# Fitting a nanobody to 3-oxoacyl-ACP reductase

How does a binder cover nonpolar surface when charged groups lie all around it? This site on 3-oxoacyl-ACP reductase from Actinomycetes mixes hydrophobic side chains with carboxylates and arginines across helices and loops. Burying the former is favorable, but taking water from the latter is costly unless a polar partner replaces it.

Target sequence: MYCLDKKQALVLCGTRGIGLGVARSLAGYGCVVTISGNDRARAKEVAQSLPGSDNRSFACDFRNSASVGDKVADTGPYDIVLLNSPGFDPGTIDELSSLQIQQAMELMLFSIQRTVEATLPAMKKNRWGRFIGITSSSLSTPVNGLAGSTIARSAVQSYLKLLANSVSQFGVTVNHVIPGKVDTDRLRSIDVAAAEESGKSVESIKNRTLEEIPLRRYGTPEDIGELVSFLASEKADYITGAGIRCDGGYMKSI

Starting nanobody: QVQLQESGGGLVQAGGSLRLSCTTSGFIFGLIFKSWFRQAPGEEREFVGAINILDGELYYADSVKGRFTISRDNAKNTFYLQMNSLKTEDTAVYYCAALFLDLEDDSPKRYWGQGTQVTVSS

A model of the two together, with the target as the first chain:
């Protein structure tokens, strides 16, 4: 369907949540998938669980962007790269220090840039490639309690747009997906913790969030995976420099 | 290794005020709540109040609501409990805590401070 058979795909932060949903979708469409994560044993287990027999894994510390770049270079080359990253600690803008901004940039922007640095030369040589970022609804409506990650993801958005402009002549596309509220173990654990700390039921916490989503459900990692697989395919050759919402209508801006 | 350090405890008369501080050393990935708990002699540790780091929402136990206020200064990695209109029943060891999601499996886990004594005399 998407002609992804035997494409080499790198999924950064692919051991759970959205990244795992993307990895499963790409492998299901015939990609040979390489998963990155923090823990070597977990990453290997996840890669072995994917459709197909040749999936791979590596461990790296995303807080050290040079380490990410080195591992990507050692395990490549790749045709399709999911430019994903861990989240950064919450905090409001008036509480955010310069050091925390540097840490957010290292974790979320520099890790992506190092990955592009390691993967782009082969894509240029082959005159085909796919970069797909994962960003956040905070790009258009900054979230007060997520100042560090909002700043870093805004920088990522600009970086990806400029990259798209630079590499399109080589048949390389660069896009990003903007998820809304996605049903992951992380979100479930946050909802449980919020219920415990507030004395409200988990259902009450969830219902408040669902009222903000026009489709009245959380997204799934599979919802994101399907969009990423389309963007990775040759059917998306004319789509580049774009941010594409997959959020059930959550974002209110145009 | 992350460490939490409380300070500001002491002896105060009923009706008085104290401000407790909690300084966090190290970086906590996945942090979602900062909280205050307390434990009176012979009692179980009980919740006092918390801030949801993700949205800034504040929570207080009914017994302290209106009298205690939580605030923070991320530049100093410091988390405060302002205690006003203190009562003898507020006498306890006060602990700060940080609730985070484990990077490996997203399970909720806590770091605990060592505690600081607050004694309210009549």
């Amino acid at each position: 369907m998407y002609c992804l058979d035997k494409k080499q795909a790198l999924v950064l932060c692919g051991t759970r949540g959205i990244g795992l949903g993307v990895a499963r979708s790409l492998a299901g469409y015939g990609c040979v998938v390489t998963i990155s994560g923090n823990d070597r044993a977990r990453a290997k287990e996840v890669a072995q669980s994917l459709p197909g027999s040749d999936n791979r894994s590596f461990a790296c510390d995303f807080r050290n962007s040079a380490s990410v770049g080195d591992k990507v270079a050692d395990t490549g080359p790749y045709d399709i790269v999911l430019l994903n990253s861990p989240g950064f600690d919450p905090g409001t803008i008036d509480e955010l220090s310069s050091l925390q901004i540097q840490q957010a940039m290292e974790l979320m922007l520099f890790s992506i840039q190092r990955t592009v640095e390691a993967t782009l030369p082969a894509m240029k040589k082959n005159r085909w490639g796919r970069f797909i970022g994962i960003t956040s609804s905070s790009l258009s409506t900054p979230v007060n309690g997520l100042a560090g990650s909002t700043i870093a993801r805004s920088a990522v958005q600009s970086y990806l747009k400029l990259l798209a402009n630079s590499v399109s002549q080589f048949g390389v596309t660069v896009n990003h997906v903007i998820p809304g509220k996605v049903d992951t173990d992380r979100l479930r654990s946050i909802d449980v913790a919020a219920a415990e700390e507030s004395g409200k039921s988990v259902e009450s916490i969830k219902n408040r969030t669902l009222e903000e989503i026009p489709l009245r459900r959380y997204g799934t990692p599979e919802d994101i995976g399907e969009l990423v697989s389309f963007l990775a395919s040759e059917k998306a050759d004319y789509i580049t420099g774009a941010g594409i919402r997959c959020d059930g209508g959550y974002m209110k801006s145009i | 290794q992350v460490q939490l350090q409380e300070s500001g405890g002491g002896l105060v008369q009923a009706g008085g005020s104290l401000r407790l501080s909690c300084t966090t050393s190290g970086f906590i990935f996945g942090l979602i709540f900062k909280s205050w708990f307390r434990q009176a002699p012979g009692e179980e540790r009980e919740f006092v109040g918390a801030i949801n780091i993700l949205d800034g929402e504040l929570y207080y136990a009914d017994s302290v609501k209106g009298r205690f206020t939580i605030s923070r200064d991320n530049a100093k990695n410091t988390f405060y409990l302002q205690m006003n209109s203190l009562k003898t029943e507020d006498t306890a060891v006060y602990y700060c805590a940080a609730l985070f999601l484990d990077l490996e499996d997203d399970s909720p886990k806590r770091y605990w401070g060592q505690g600081t004594q607050v004694t309210v005399s009549s």

All structures and binding outcomes here are computer predictions, with none measured. Residues are numbered sequentially along each chain, without an antibody numbering scheme. Each step modifies the current lead, the best design so far, and is compared with it.

## 1. L31W

Problem: What does a much larger side chain, L31W, do in CDR1?

Solution: The modelled interface is about the same, and Leu31 stays. Leucine and tryptophan both merely graze target Pro90, so the added bulk apparently finds little to cover.

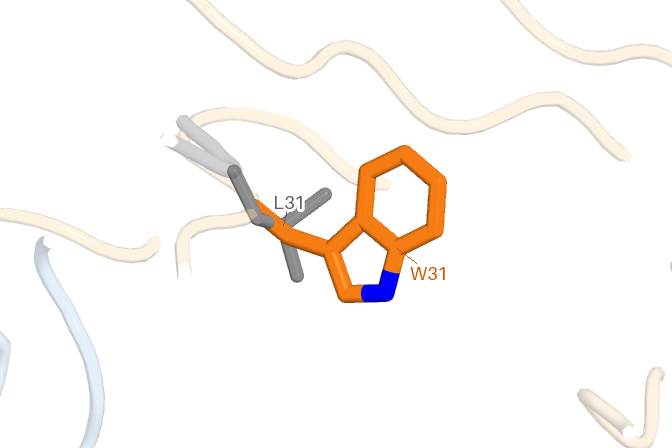
L31W is overlaid on the new pose, old side chain gray and new orange, with no target residue (blue elsewhere) near enough to draw. Only one of the repeated predictions is pictured each time, with dashes for its possible hydrogen bonds; the discussion ignores those that don't recur across predictions.

## 2. S35F and Y59P

Problem: What follows from pairing S35F in CDR1 with Y59P in CDR2?

Solution: The modelled interface deteriorates, and both are dropped. In the current lead, Ser35 hydrogen-bonds to target Glu197 and Tyr59 rests against target Ser198. The variant cannot be placed reliably. Phenylalanine lacks the hydroxyl and proline constrains the backbone, so either could be responsible.

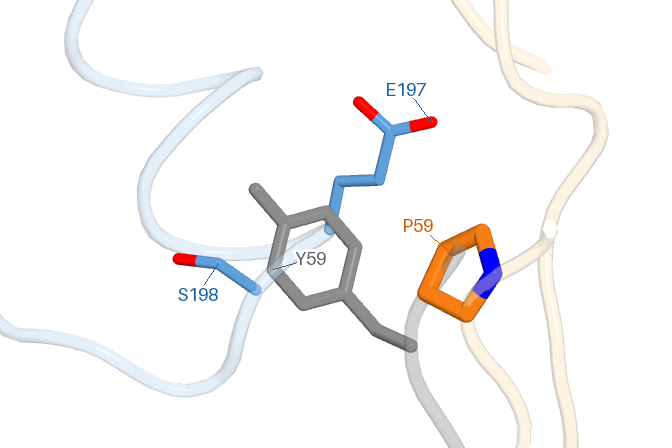
Y59P is shown with target Glu197 and Ser198.

## 3. I28T and R110E

Problem: How do I28T in CDR1 and R110E in CDR3 fare together?

Solution: The pair worsens the modelled interface and is discarded. Binder Ile28 has no stable contact, whereas Arg110 forms a salt bridge with target Glu197. The new pose is uncertain, but repulsion between carboxylates is a plausible cause.

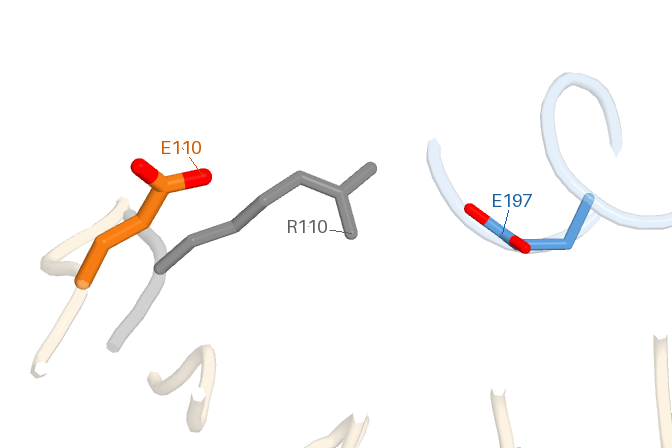
R110E is shown with target Glu197.

## 4. I32V

Problem: Does trimming one carbon from CDR1, through I32V, matter?

Solution: The modelled interface holds level, so Ile32 remains. Isoleucine packs against target Ile190, while valine only brushes it and Arg186. New backbone hydrogen bonds from binder Leu101 and Asp102 to target Arg186 may compensate.

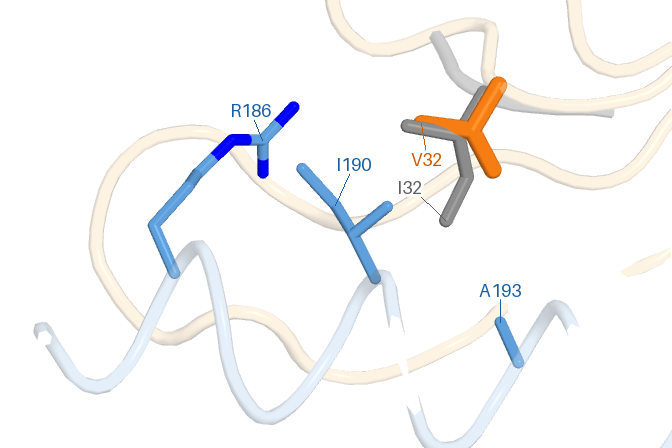
I32V appears beside target Arg186, Ile190 and Ala193.

## 5. Y59R

Problem: What happens when Y59R brings a positive charge to CDR2?

Solution: The modelled interface deteriorates, and the current lead stands. Tyrosine lies against target Ser198, while arginine yields no dependable pose. This spot may suit a long, charged side chain poorly, despite the nearby target Glu197.

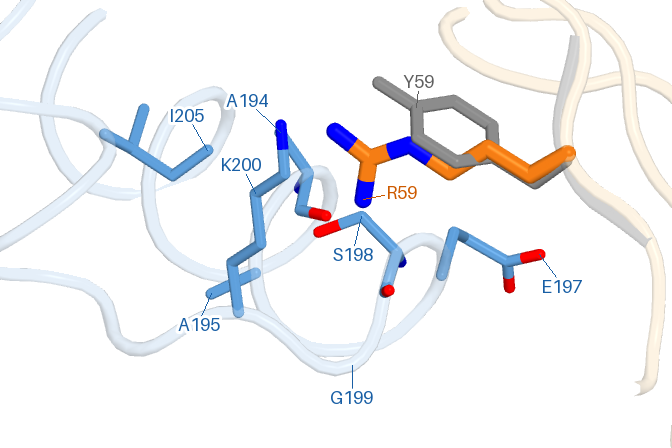
Y59R is laid onto the earlier pose near target Glu197, Ser198, Lys200 and Ile205.

## 6. L31I and L99N

Problem: What comes of combining L31I in CDR1 with L99N in CDR3?

Solution: The result is a poorer modelled interface, and neither is kept. Binder Leu31 skims target Pro90, and Leu99 skims target Ala193 and Glu197. With the variant's placement unresolved, such light contacts do not explain the loss.

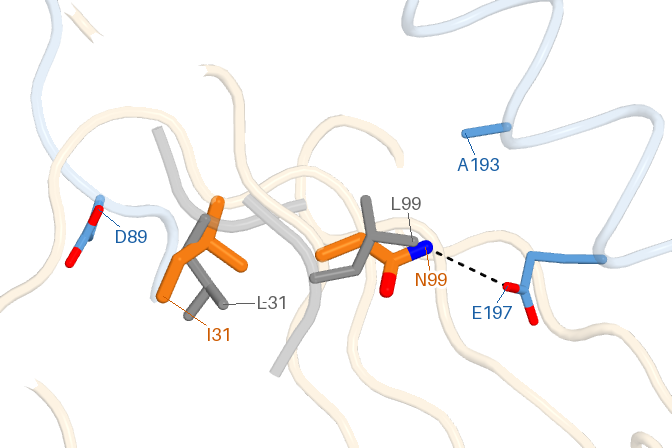
L99N and L31I are shown with target Asp89, Ala193 and Glu197.

## 7. I28P and R110G

Problem: How does the design respond to I28P in CDR1 plus R110G in CDR3?

Solution: Its modelled interface deteriorates, so both are set aside. No trustworthy pose emerges, and glycine cannot reproduce the salt bridge to target Glu197. This suggests binder Arg110 matters, although position 28 changes too, as in step 3.

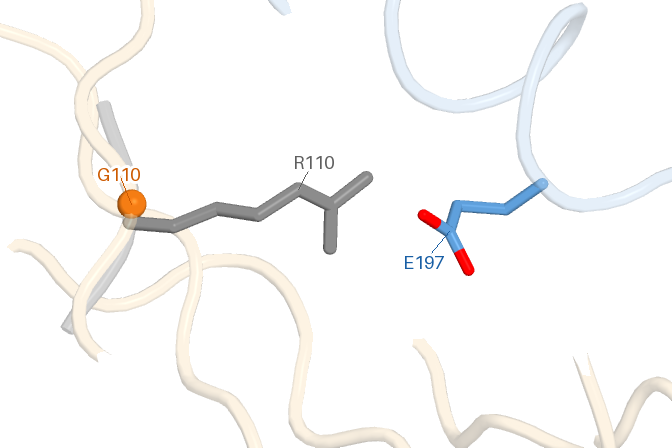
R110G is laid onto the earlier pose beside target Glu197.

## 8. L54I

Problem: What does moving a side-chain branch, L54I, do in CDR2?

Solution: The modelled interface scarcely changes, and Leu54 stays. Both isomers contact target Pro90 and Leu146. Isoleucine gives up target Ile190 but gains a backbone hydrogen bond with Gly145, apparently an even trade.

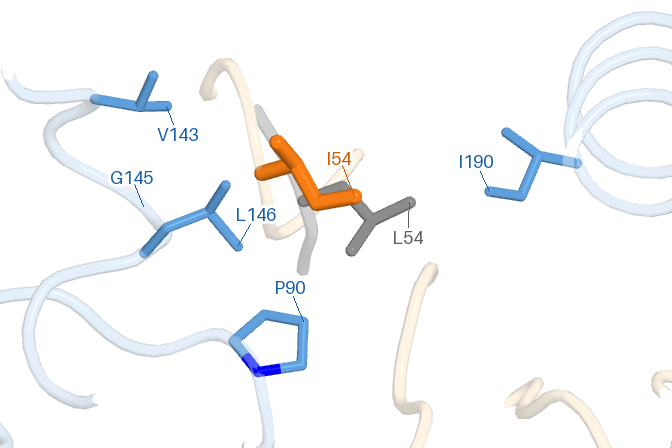
L54I appears among target Pro90, Val143, Gly145, Leu146 and Ile190.

## 9. P108L

Problem: What is the effect of P108L in CDR3?

Solution: The modelled interface improves, and this variant becomes the current lead. Proline makes no lasting contact, whereas leucine reaches Ser189 and Ala193 on a target helix. Those small residues probably leave room for a branched hydrocarbon. Binder Leu103 also gains a backbone hydrogen bond to target Arg186.

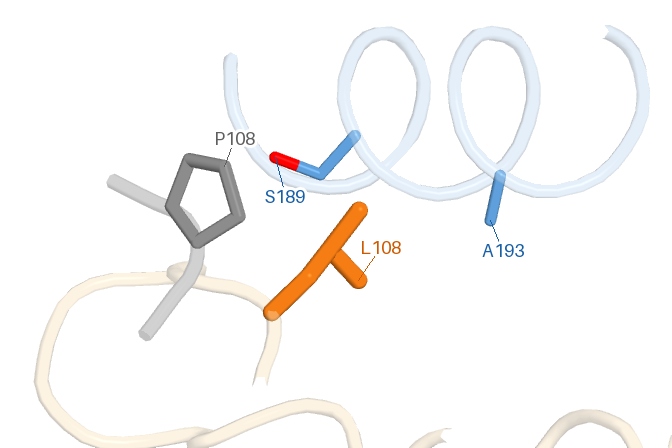
P108L is shown with target Ser189 and Ala193.

## 10. F33L and L103G

Problem: What if F33L in CDR1 accompanies L103G in CDR3?

Solution: The modelled interface deteriorates sharply, and both are rejected. Binder Phe33 covers target Ala193, Ala194 and Glu197, while Leu103 lies against target Phe88, Asp89 and Arg186. The variant has no reliable pose. Lost packing is a likely cause, but the substitutions' shares cannot be separated.

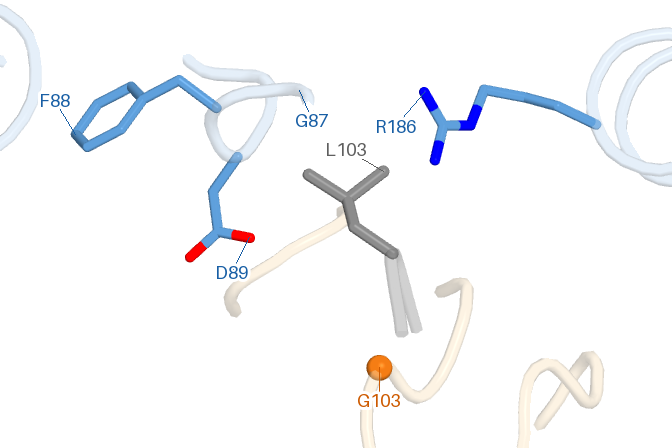
L103G is laid onto the earlier pose by target Gly87, Phe88, Asp89 and Arg186.

## 11. F27Q and Y59L

Problem: Where do F27Q in CDR1 and Y59L in CDR2 take the design?

Solution: The modelled interface improves greatly, and both enter the current lead. Neither Phe27 nor Gln27 holds a steady contact here. Leu59 keeps tyrosine's packing against target Ser198 and adds Glu197, perhaps fitting the helix more closely. Binder Phe29 and Lys34 also engage target Glu95, the latter through a salt bridge. Neither substitution can be credited alone.

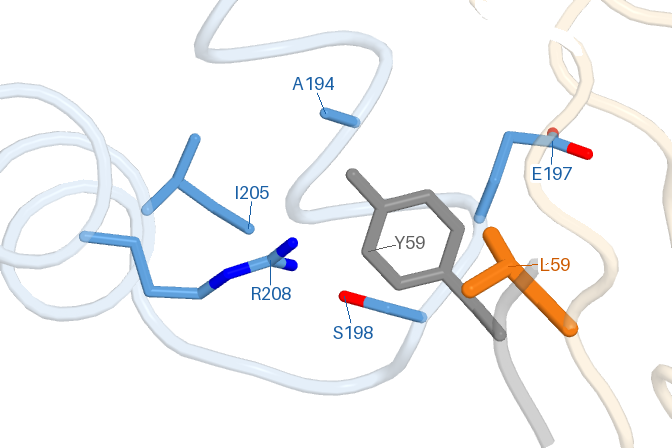
Y59L appears with target Ala194, Glu197, Ser198, Ile205 and Arg208.

## 12. L31F and I32L

Problem: How do the neighboring CDR1 substitutions L31F and I32L fare?

Solution: Together they improve the modelled interface and are carried forward. Position 31 still only grazes target Pro90, while position 32 shifts from Pro90, its partner in the current lead, to the hydrophobic Ile190. That shift may help, as may a new salt bridge from framework Arg72 to target Glu95.

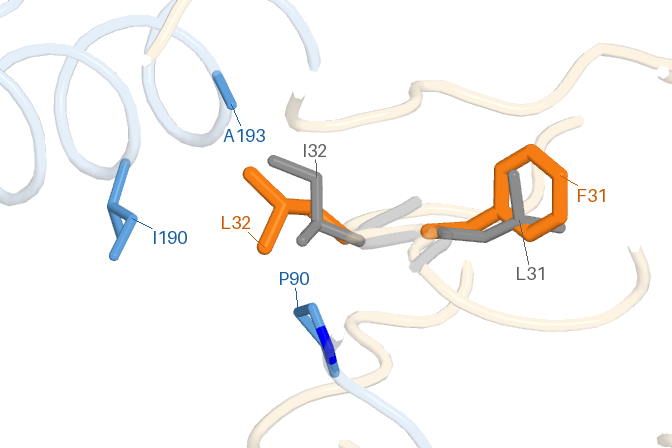
I32L and L31F are shown with target Pro90, Ile190 and Ala193.

## 13. F33S

Problem: What happens when F33S exchanges a CDR1 ring for a hydroxyl?

Solution: The modelled interface deteriorates, so Phe33 stays. Serine still touches target Glu197 and adds a hydrogen bond to it, but loses the ring's contacts with Ala193 and Ala194. Covering those methyl groups seems worth more than the bond.

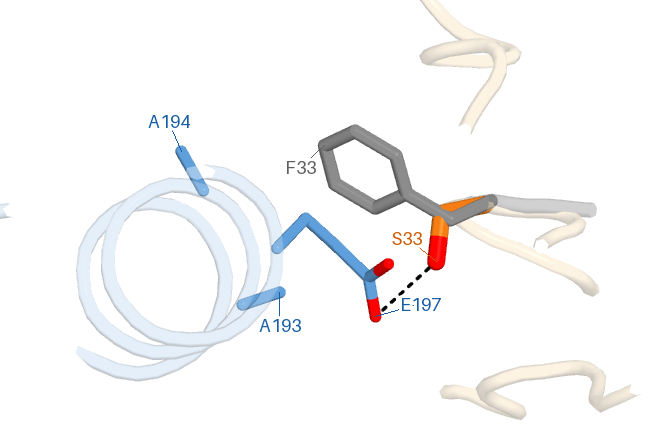
F33S appears beside target Ala193, Ala194 and Glu197.

## 14. F29I and L99D

Problem: What results from F29I in CDR1 with L99D in CDR3?

Solution: The modelled interface worsens, and the current lead is unchanged. Ile29 keeps phenylalanine's contacts with target Asp89 and Gln100, adding Phe88, Gly91, Glu95 and Leu96. Asp99, however, replaces leucine's packing against target Ala193 with a negative charge near Glu197, a likely source of repulsion.

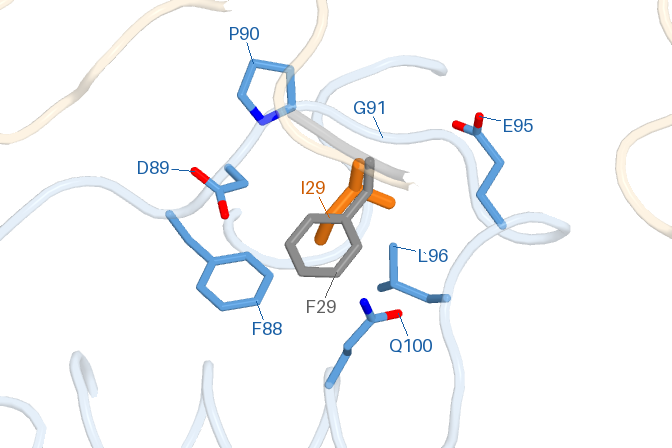
F29I is shown with target Phe88 through Gly91, Glu95, Leu96 and Gln100.

## 15. E104D

Problem: Does shortening a CDR3 acid, E104D, make a difference?

Solution: The modelled interface is essentially unchanged, and Glu104 remains. Either residue hydrogen-bonds to target Arg16 through its backbone, which probably makes side-chain length unimportant.

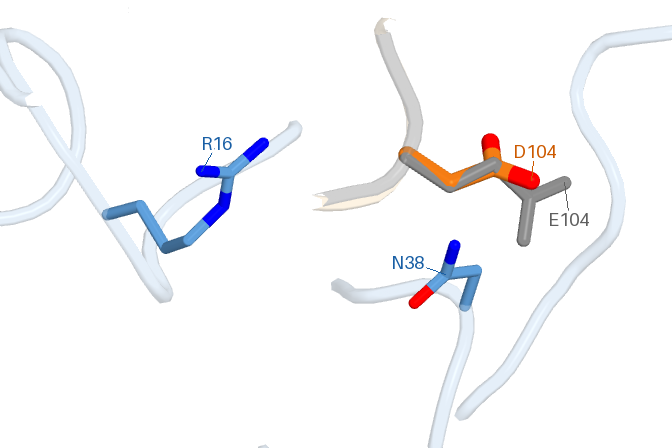
E104D appears with target Arg16 and Asn38.

## 16. F29I

Problem: What does F29I in CDR1 do alone?

Solution: The modelled interface improves, and Ile29 joins the current lead. It again extends beyond target Asp89 and Gln100 to Phe88, Gly91, Glu95 and Leu96, suggesting that a compact branched chain nests better than a ring. Binder Gln27 also gains a hydrogen bond to target Asp89. The comparison points to L99D as the liability in step 14.

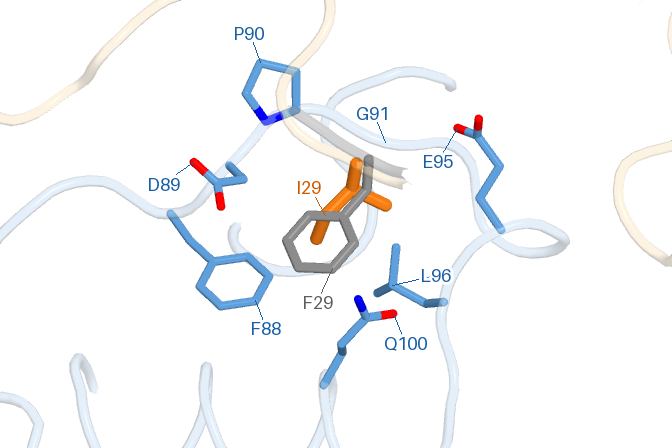
F29I appears among target Phe88 through Gly91, Glu95, Leu96 and Gln100.

## 17. E57K

Problem: What does the charge reversal E57K do in CDR2?

Solution: The modelled interface stays about level, and Glu57 is retained. Glutamate forms a salt bridge with target Arg208, whereas lysine finds no steady partner. The contacts do not explain why this loss costs so little.

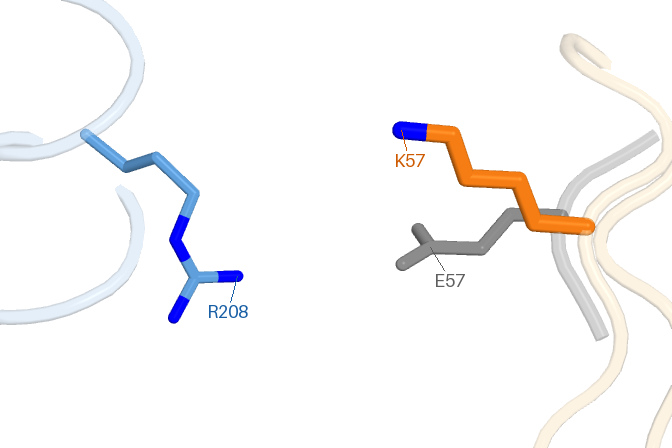
E57K is shown with target Arg208.

## What the target asks of a binder

The best design comes from step 16 and carries F27Q, F29I, L31F, I32L, Y59L and P108L. Its interface is confidently predicted and ranks far above that of the start.

Final nanobody: QVQLQESGGGLVQAGGSLRLSCTTSGQIIGFLFKSWFRQAPGEEREFVGAINILDGELLYADSVKGRFTISRDNAKNTFYLQMNSLKTEDTAVYYCAALFLDLEDDSLKRYWGQGTQVTVSS

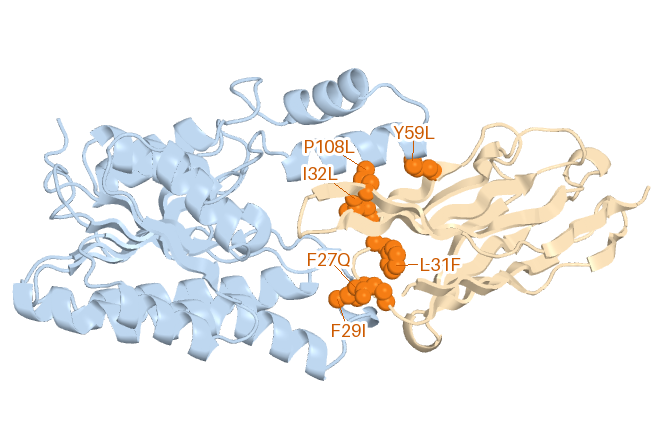
The final complex shows the target pale blue, the binder pale orange and side chains differing from the start as orange spheres.

The predictions favor hydrophobic cover for the target's helical surface from Ser189 to Ser198: an aromatic ring at binder position 33, leucine at 108 and, on evidence from paired substitutions, leucines at 32 and 59. Near target Phe88, they favor a branched isoleucine at 29 and probably leucine at 103.

Around this packing, the preferred model pairs target Glu197 with binder Ser35 and Arg110, target Glu95 with Lys34 and Arg72, and target Arg16 and Arg186 with Asp106. Binder positions 31, 54, 57 and 104 tolerate the single substitutions tried. The predictions argue against a small polar residue at 33, arginine at 59, and acidic side chains facing target Glu197.